User: How does a nanobody grip a site that combines exposed strand backbone, scattered charges and a greasy patch between helix and sheet? The target is a DUF3710 domain-containing protein from Streptomyces.

Target: MVSLVDLGGLLVPTGPGVKMELMTSRDGSLAAVTVIRGRTAIQLQAFRVLPDTSWATVREQLARSIRRHGGSVEERVGRAGAELQAVVRIQGPPGKDRQTVRVLGSDGPGRLLRGFVTGVGAAPDSEEEWPYDTFQGTVVRTSSAPRRTDTLIVLRPPQQGA

Starting nanobody: QVQLVESGGGSVQAGGSLRLSCAASGYTESTSQIAWFRQAPGKGDERVAVINRKYGLTNYADSVKGRFTISQDNAKNTVYLQMNSLKPEDTALYYCASKELDFDFPPFINWGQGTQVTVSS

Here is the predicted structure of the unmutated complex.
Amino acid sequence: MVSLVDLGGLLVPTGPGVKMELMTSRDGSLAAVTVIRGRTAIQLQAFRVLPDTSWATVREQLARSIRRHGGSVEERVGRAGAELQAVVRIQGPPGKDRQTVRVLGSDGPGRLLRGFVTGVGAAPDSEEEWPYDTFQGTVVRTSSAPRRTDTLIVLRPPQQGA
Amino acid sequence: QVQLVESGGGSVQAGGSLRLSCAASGYTESTSQIAWFRQAPGKGDERVAVINRKYGLTNYADSVKGRFTISQDNAKNTVYLQMNSLKPEDTALYYCASKELDFDFPPFINWGQGTQVTVSS
Repeated sequence: MVSLVDLGGLLVPTGPGVKMELMTSRDGSLAAVTVIRGRTAIQLQAFRVLPDTSWATVREQLARSIRRHGGSVEERVGRAGAELQAVVRIQGPPGKDRQTVRVLGSDGPGRLLRGFVTGVGAAPDSEEEWPYDTFQGTVVRTSSAPRRTDTLIVLRPPQQGA
Repeated sequence: QVQLVESGGGSVQAGGSLRLSCAASGYTESTSQIAWFRQAPGKGDERVAVINRKYGLTNYADSVKGRFTISQDNAKNTVYLQMNSLKPEDTALYYCASKELDFDFPPFINWGQGTQVTVSS
């Protein structure tokens, strides 16, 4: 059914009809992958985190940020645990000034995986399961180098190992 | 905040070509992608092309592969959509959009206002 694409810091499920897009952070590194199928996408990011950083703390900070910027958000329990269901305010013409998003998160040893579901699958009553399948099937690979702050786990293109 | 201004829309006969431009101002280091979307009458938004700013990686909708090419001129902060072999079904309002990536906020999209493309038979 599913094979994994090796993006360095993440191993990400793929299959028929799936497209992947790598995304750059502010320092130019590859910081996230967006997995797209049909009219739904999930953007995946992973972080190396200090002991006091968890999905619970990040989720609370995101909810506060969304509300501060004029959006709405509620917490609910979904297939991957606690998640946020939100509408964020964005810049755009009439009909494109809001974006529905669902935020997934998963704690691991010293790491956090976060997913942003957008598109039709982000609707509160969506029946699409593949974003959860993708999220739960994603493997976070991290280096053992010591860190003093939460840091993004950097990705690389799938074609070459170096 | 990123602002996006589209230009280059217009009317063209089937088989013709158009080049759309997306001029961006206020790019931040969090701006990771520029994409072109289109909305045809009675349909939802379709992302037709996207380019990753740092690596120049591109993706296309199946409906436009081989006919449309997205490119960028980073010196001018402009992204282009070259549309060749146009068909009446390419008639749509075309939007430029940027995707912002941030540690402390949800990723979000900024939209331009759109430019109309009309392809007559």

Advisor: It has to cover the nonpolar surface while giving new partners to any polar groups it shields from water. All structures and outcomes here come from a structure prediction model, not from measurement, and real binding may differ. Numbering is sequential along each chain, not an antibody scheme.

User: Relative to the start, would D104W+F105T in CDR3 raise or lower binding?

Advisor: Neither; predicted binding is about the same. The binder's F105 lies against the target helix at S65 and H69, whereas threonine only brushes the surface. Its neighbour D104 makes little contact, but tryptophan reaches the target's V58. One nonpolar contact may compensate for the other. The start remains the current lead.

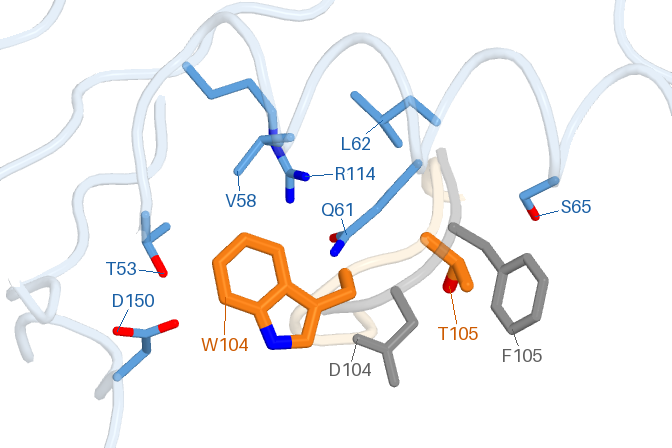
D104W+F105T near target V58, L62 and S65, with old side chains gray, new ones orange and target residues blue. The close-ups each come from a single predicted structure, whose polar contacts are dashed; the text counts only contacts that most of the models share.

User: Would N52R+D102E help or hurt the interaction?

Advisor: Hurt, by prediction. In the current lead, N52 in CDR2 hydrogen-bonds to the backbone of target L22, and D102 in CDR3 forms a salt bridge with target R26. Both swaps lengthen a side chain, which could spoil those pairings, but the design has no reliable placement to confirm that.

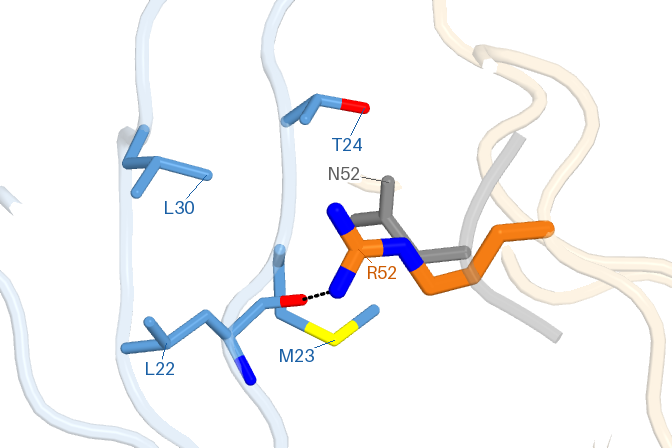
N52R beside target L22, M23 and T24.

User: Tell me what N52R+F103H does to affinity.

Advisor: It is expected to lower it. Arginine gives up the bond to target L22 and merely grazes that strand. In CDR3, F103 rests on target F47 and L152 and bonds through its backbone to target R114; histidine holds none of these steadily. N52R is common to two setbacks, suggesting that arginine fits poorly here.

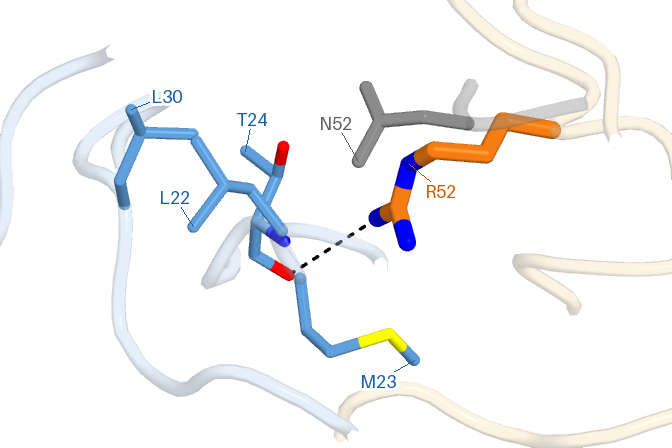
N52R with target L22, T24 and L30.

User: Does S32R+D104A weaken the interaction?

Advisor: Yes, the prediction is far weaker, with no dependable binding geometry. S32 in CDR1 only skims target M23 and T24, as D104 does target L62 and S65, so lost contacts explain little. Arginine may be too bulky for the serine's space.

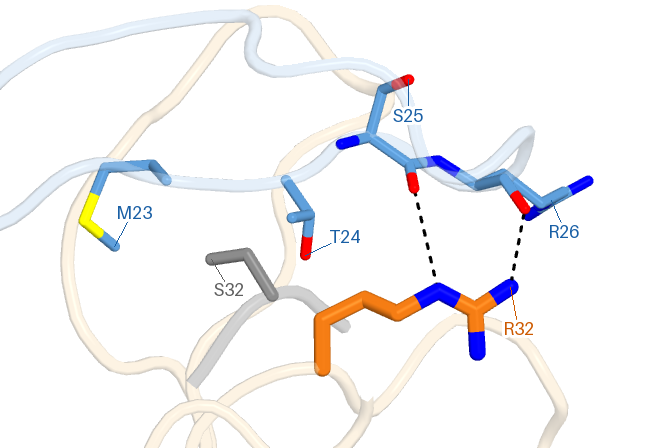
S32R alongside target M23, T24 and R26.

User: Would S30Y+D102Y hurt the binder's grip?

Advisor: No, modelled binding holds steady. Position 30 in CDR1 brushes target R26 as either residue. Y102 loses the salt bridge to that arginine, but the binder's E29 forms one instead, perhaps making up for it. Neither swap is kept.

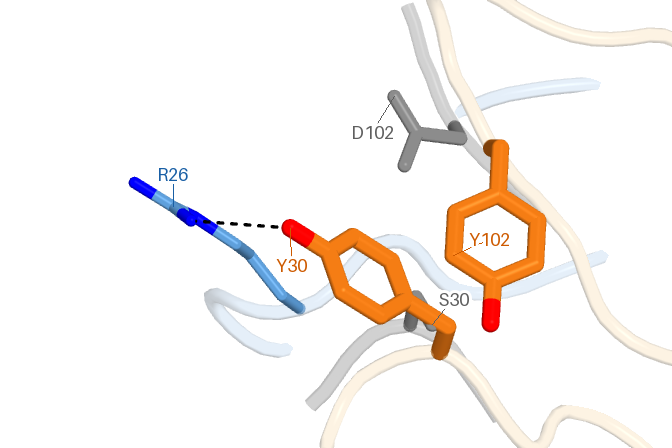
S30Y+D102Y around target R26.

User: Would Q33R+V50G be expected to raise or lower binding?

Advisor: Lower it sharply, in the prediction. Q33 in CDR1 hydrogen-bonds to target E21 and leans on target M23, while V50 in CDR2 lightly touches that glutamate. Arginine looks like a natural partner for an acid, yet no trustworthy complex emerges. Its bulk, or the support lost with glycine, could be responsible.

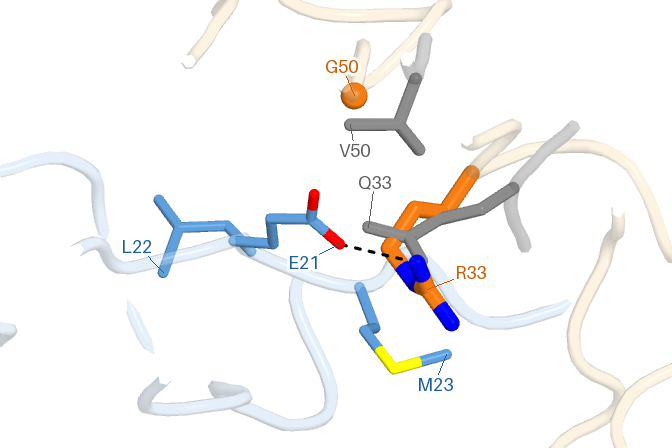
Q33R+V50G near target E21, L22 and M23.

User: Would P106A+P107F help or hurt?

Advisor: It is predicted to hurt badly. These CDR3 prolines cover the greasy patch, P106 against target L62, I66 and F116, and P107 against target Q43 and F116. The design cannot be placed with confidence. Proline restricts the backbone, so the swaps may cost the loop its shape as well as its fit.

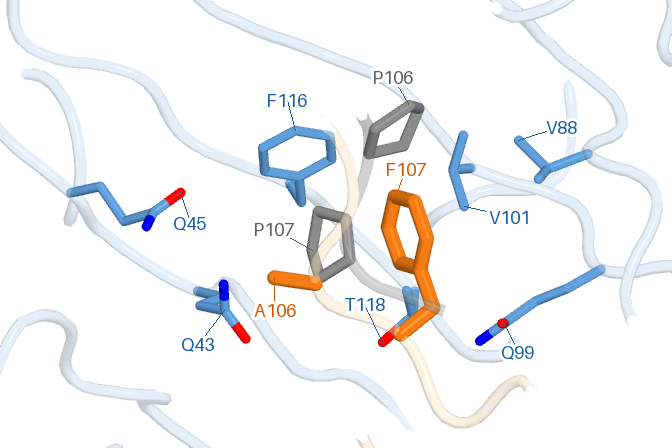
P106A+P107F among target Q43, V88, V101 and F116.

User: What does F105D+P106G do to affinity?

Advisor: It lowers predicted affinity. Two rings that lie against the target helix give way to a charge and a flexible glycine. The new arrangement is uncertain, but less nonpolar cover and a looser loop are plausible costs.

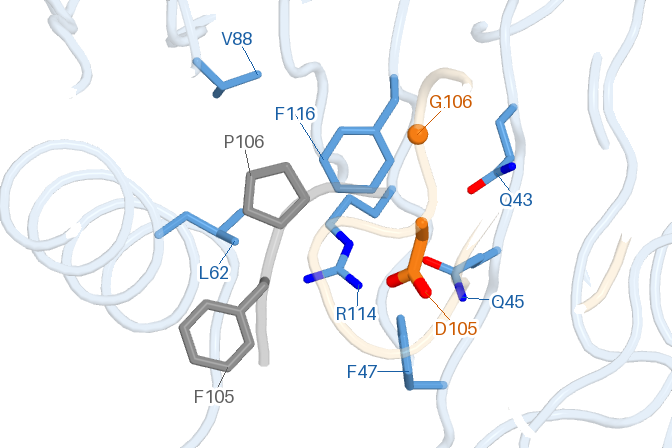
F105D+P106G laid onto the earlier design's pose, near target F47, L62 and F116.

User: Does Q33N+I109F weaken the interaction?

Advisor: No, the computed interaction tightens greatly, and this design becomes the current lead. One carbon shorter than glutamine, N33 bonds to the backbone of target L22 instead of to E21, still resting on M23. In CDR3, F109 only skims target I90, Q91 and Q99, as isoleucine does. The binder's framework R47 also gains packing on target E21 and I36. The contacts point toward the short amide suiting the strand, though neither swap is isolated.

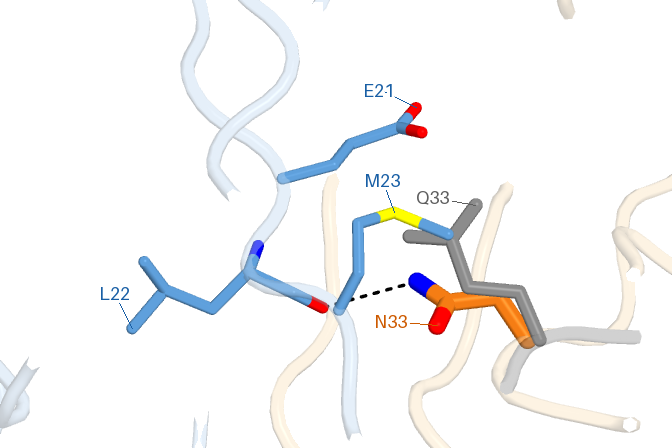
Q33N beside target E21, L22 and M23.

User: Would adding N52Q+L101I hurt the grip?

Advisor: Yes, modelled binding is much weaker. Q52 bonds to target T24 instead of the L22 backbone. In CDR3, I101 settles on target M23, where leucine has only glancing contacts. The longer amide may mismatch the strand, or the branched isoleucine may strain the loop, but these modest changes hardly explain so large a drop.

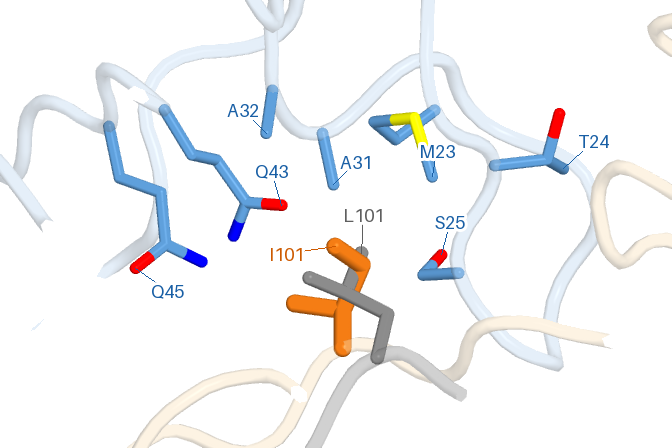
L101I near target M23, A32 and Q43.

User: Relative to the current lead, would P107L+F109W raise or lower binding?

Advisor: It is expected to lower it a great deal. L107 keeps proline's contact with target F116 but loses the packing on target Q43 and the backbone hydrogen bond to target Q99. W109 stays peripheral. Backbone bonds from the binder's F103 and D104 also vanish, suggesting a disturbance along CDR3.

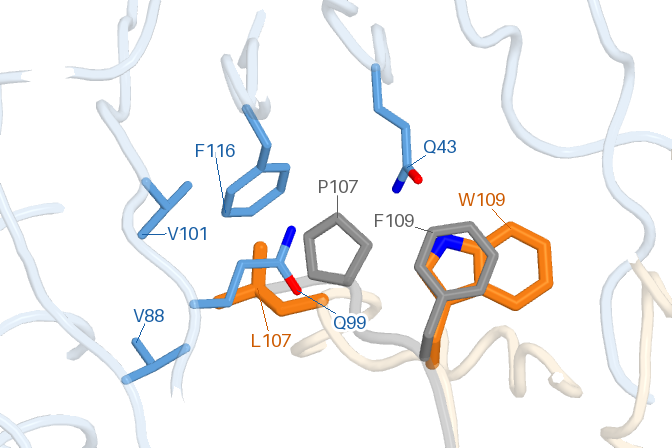
P107L+F109W with target Q43, Q99 and F116.

User: Would E29D+F103E help or hurt?

Advisor: Help, by prediction, and both swaps join the current lead. D29 in CDR1 lies against target R26 just as glutamate does. E103 gives up the ring's packing on target L152 but keeps its backbone bond to target R114. An acid may suit the neighbourhood of that arginine, although no salt bridge appears and the contacts leave the gain unexplained.

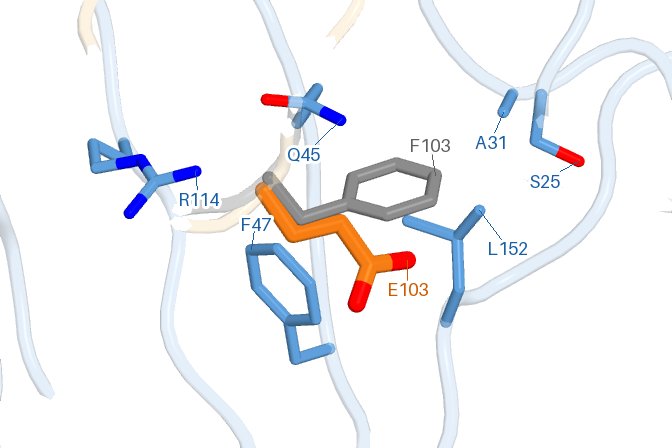
F103E near target F47, R114 and L152.

User: Tell me what K99V+F105D does to affinity.

Advisor: It leaves predicted affinity about the same, so the current lead stays. In CDR3, V99 still touches target M23 but cannot make lysine's hydrogen bonds to target T34 and Q43. D105 abandons the ring's packing on target S65, I66, H69 and V88. Why these losses cost so little is unclear; a visible contact is not always a needed one.

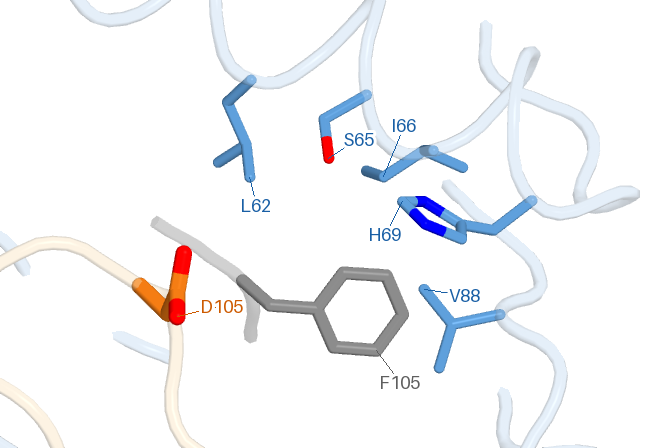
F105D beside target S65, I66, H69 and V88.

User: Does Y55L+D104E weaken the interaction?

Advisor: No, it is essentially unaffected in the model, and the swaps are not kept. In CDR2, L55 loses tyrosine's bond to the backbone of target G28, but still covers target L30 and adds T24. E104 preserves the backbone bond to target S65. Each replacement seems to do enough of the old job.

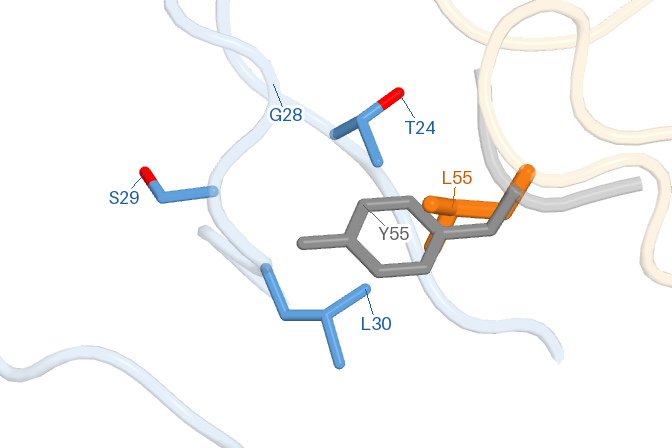
Y55L near target T24, G28 and L30.

User: Would K54R+L101V hurt the binder's grip?

Advisor: Yes, it is expected to weaken binding. K54 in CDR2 lies across target T24 and G28, and arginine keeps only the latter. V101 still meets target M23. CDR1 also loses contacts with target T24 and R26, so these conservative swaps may unsettle a neighbouring loop.

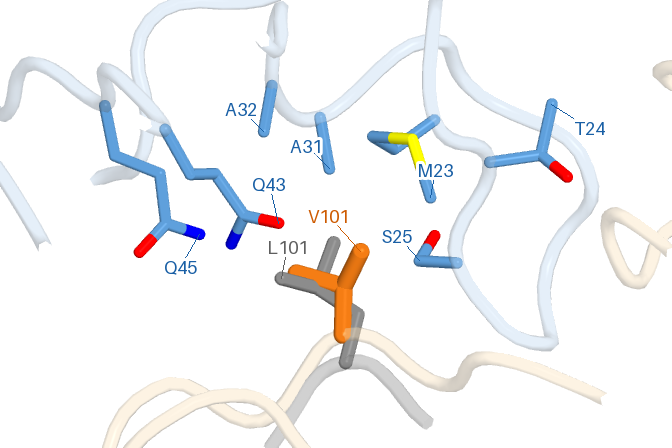
L101V among target M23, S25 and A32.

User: Would N52M+K54R raise or lower binding?

Advisor: Lower it, according to the prediction. M52 lies against target E21 and L22 but cannot replace asparagine's hydrogen bonds to target L22 and T24. R54 keeps lysine's packing this time and adds a bond to the backbone of target G28, while the binder's S30, S32 and Y55 lose hydrogen bonds. Extra packing seems a poor trade for that polar network.

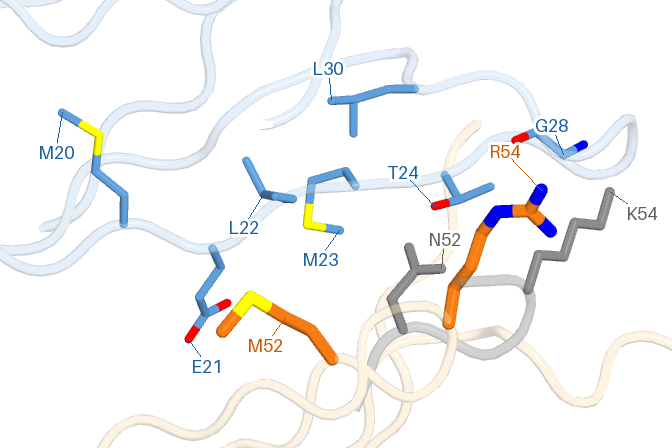
N52M+K54R along target E21, L22, T24 and G28.

User: Would Y55D+P107R help or hurt?

Advisor: Hurt, and the predicted loss is large. Neither new side chain finds a lasting partner, so tyrosine's hold on target G28 and L30 goes, along with proline's on target Q43, Q99 and F116. The binder's N33 also loses its bond to the strand. Charges probably suit these largely nonpolar spots poorly.

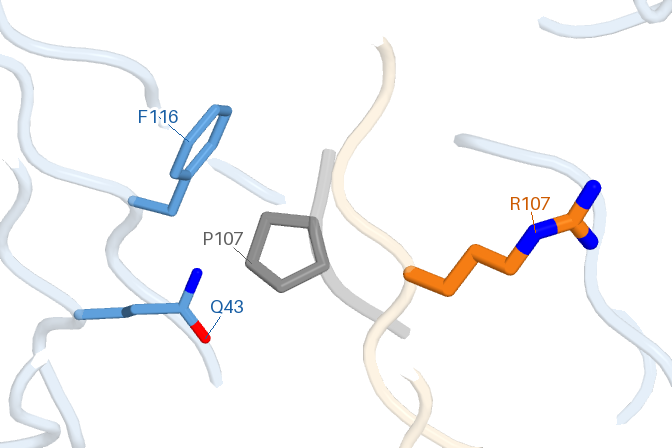
P107R beside target Q43 and F116.

User: Which design comes out best overall?

Advisor: The one carrying E29D+Q33N+F103E+I109F. It is predicted to bind far better than the start, with a confidently modelled interface.

Final sequence: QVQLVESGGGSVQAGGSLRLSCAASGYTDSTSNIAWFRQAPGKGDERVAVINRKYGLTNYADSVKGRFTISQDNAKNTVYLQMNSLKPEDTALYYCASKELDEDFPPFFNWGQGTQVTVSS

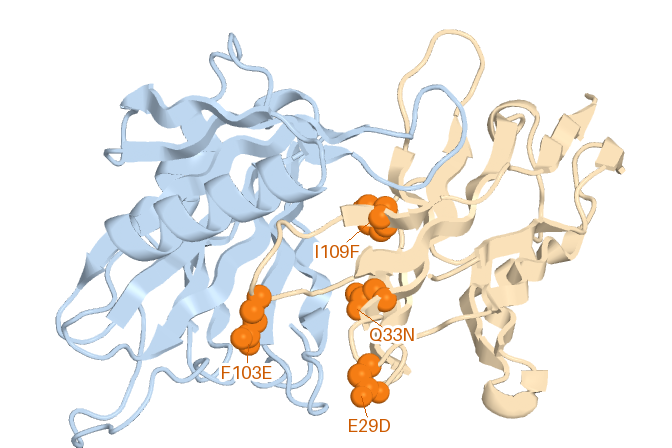
The whole final complex, target pale blue and binder pale orange, with side chains that differ from the start as orange spheres.

User: What does this target want from a binder?

Advisor: The predictions favor short amides at binder positions 33 and 52, both bonding to the backbone of target L22, and prolines at 106 and 107 over the patch around target F116. Every design replacing N52 or either proline fares worse. Framework contacts accompany these: binder R47 with target E21, binder D45 with target K96, and binder W111 with the backbone of target Q91.

On the binder, they also favor keeping K54 and L101, with tyrosine or leucine at 55. D29 and E103 are favored together, as are N33 and F109, while positions 104 and 105 can tolerate quite different side chains. They disfavor arginine at 32, 33 or 52, longer side chains at 52, and trading the prolines for flexibility, bulk or charge. Because the swaps all come in pairs, each preference at a single position remains an inference.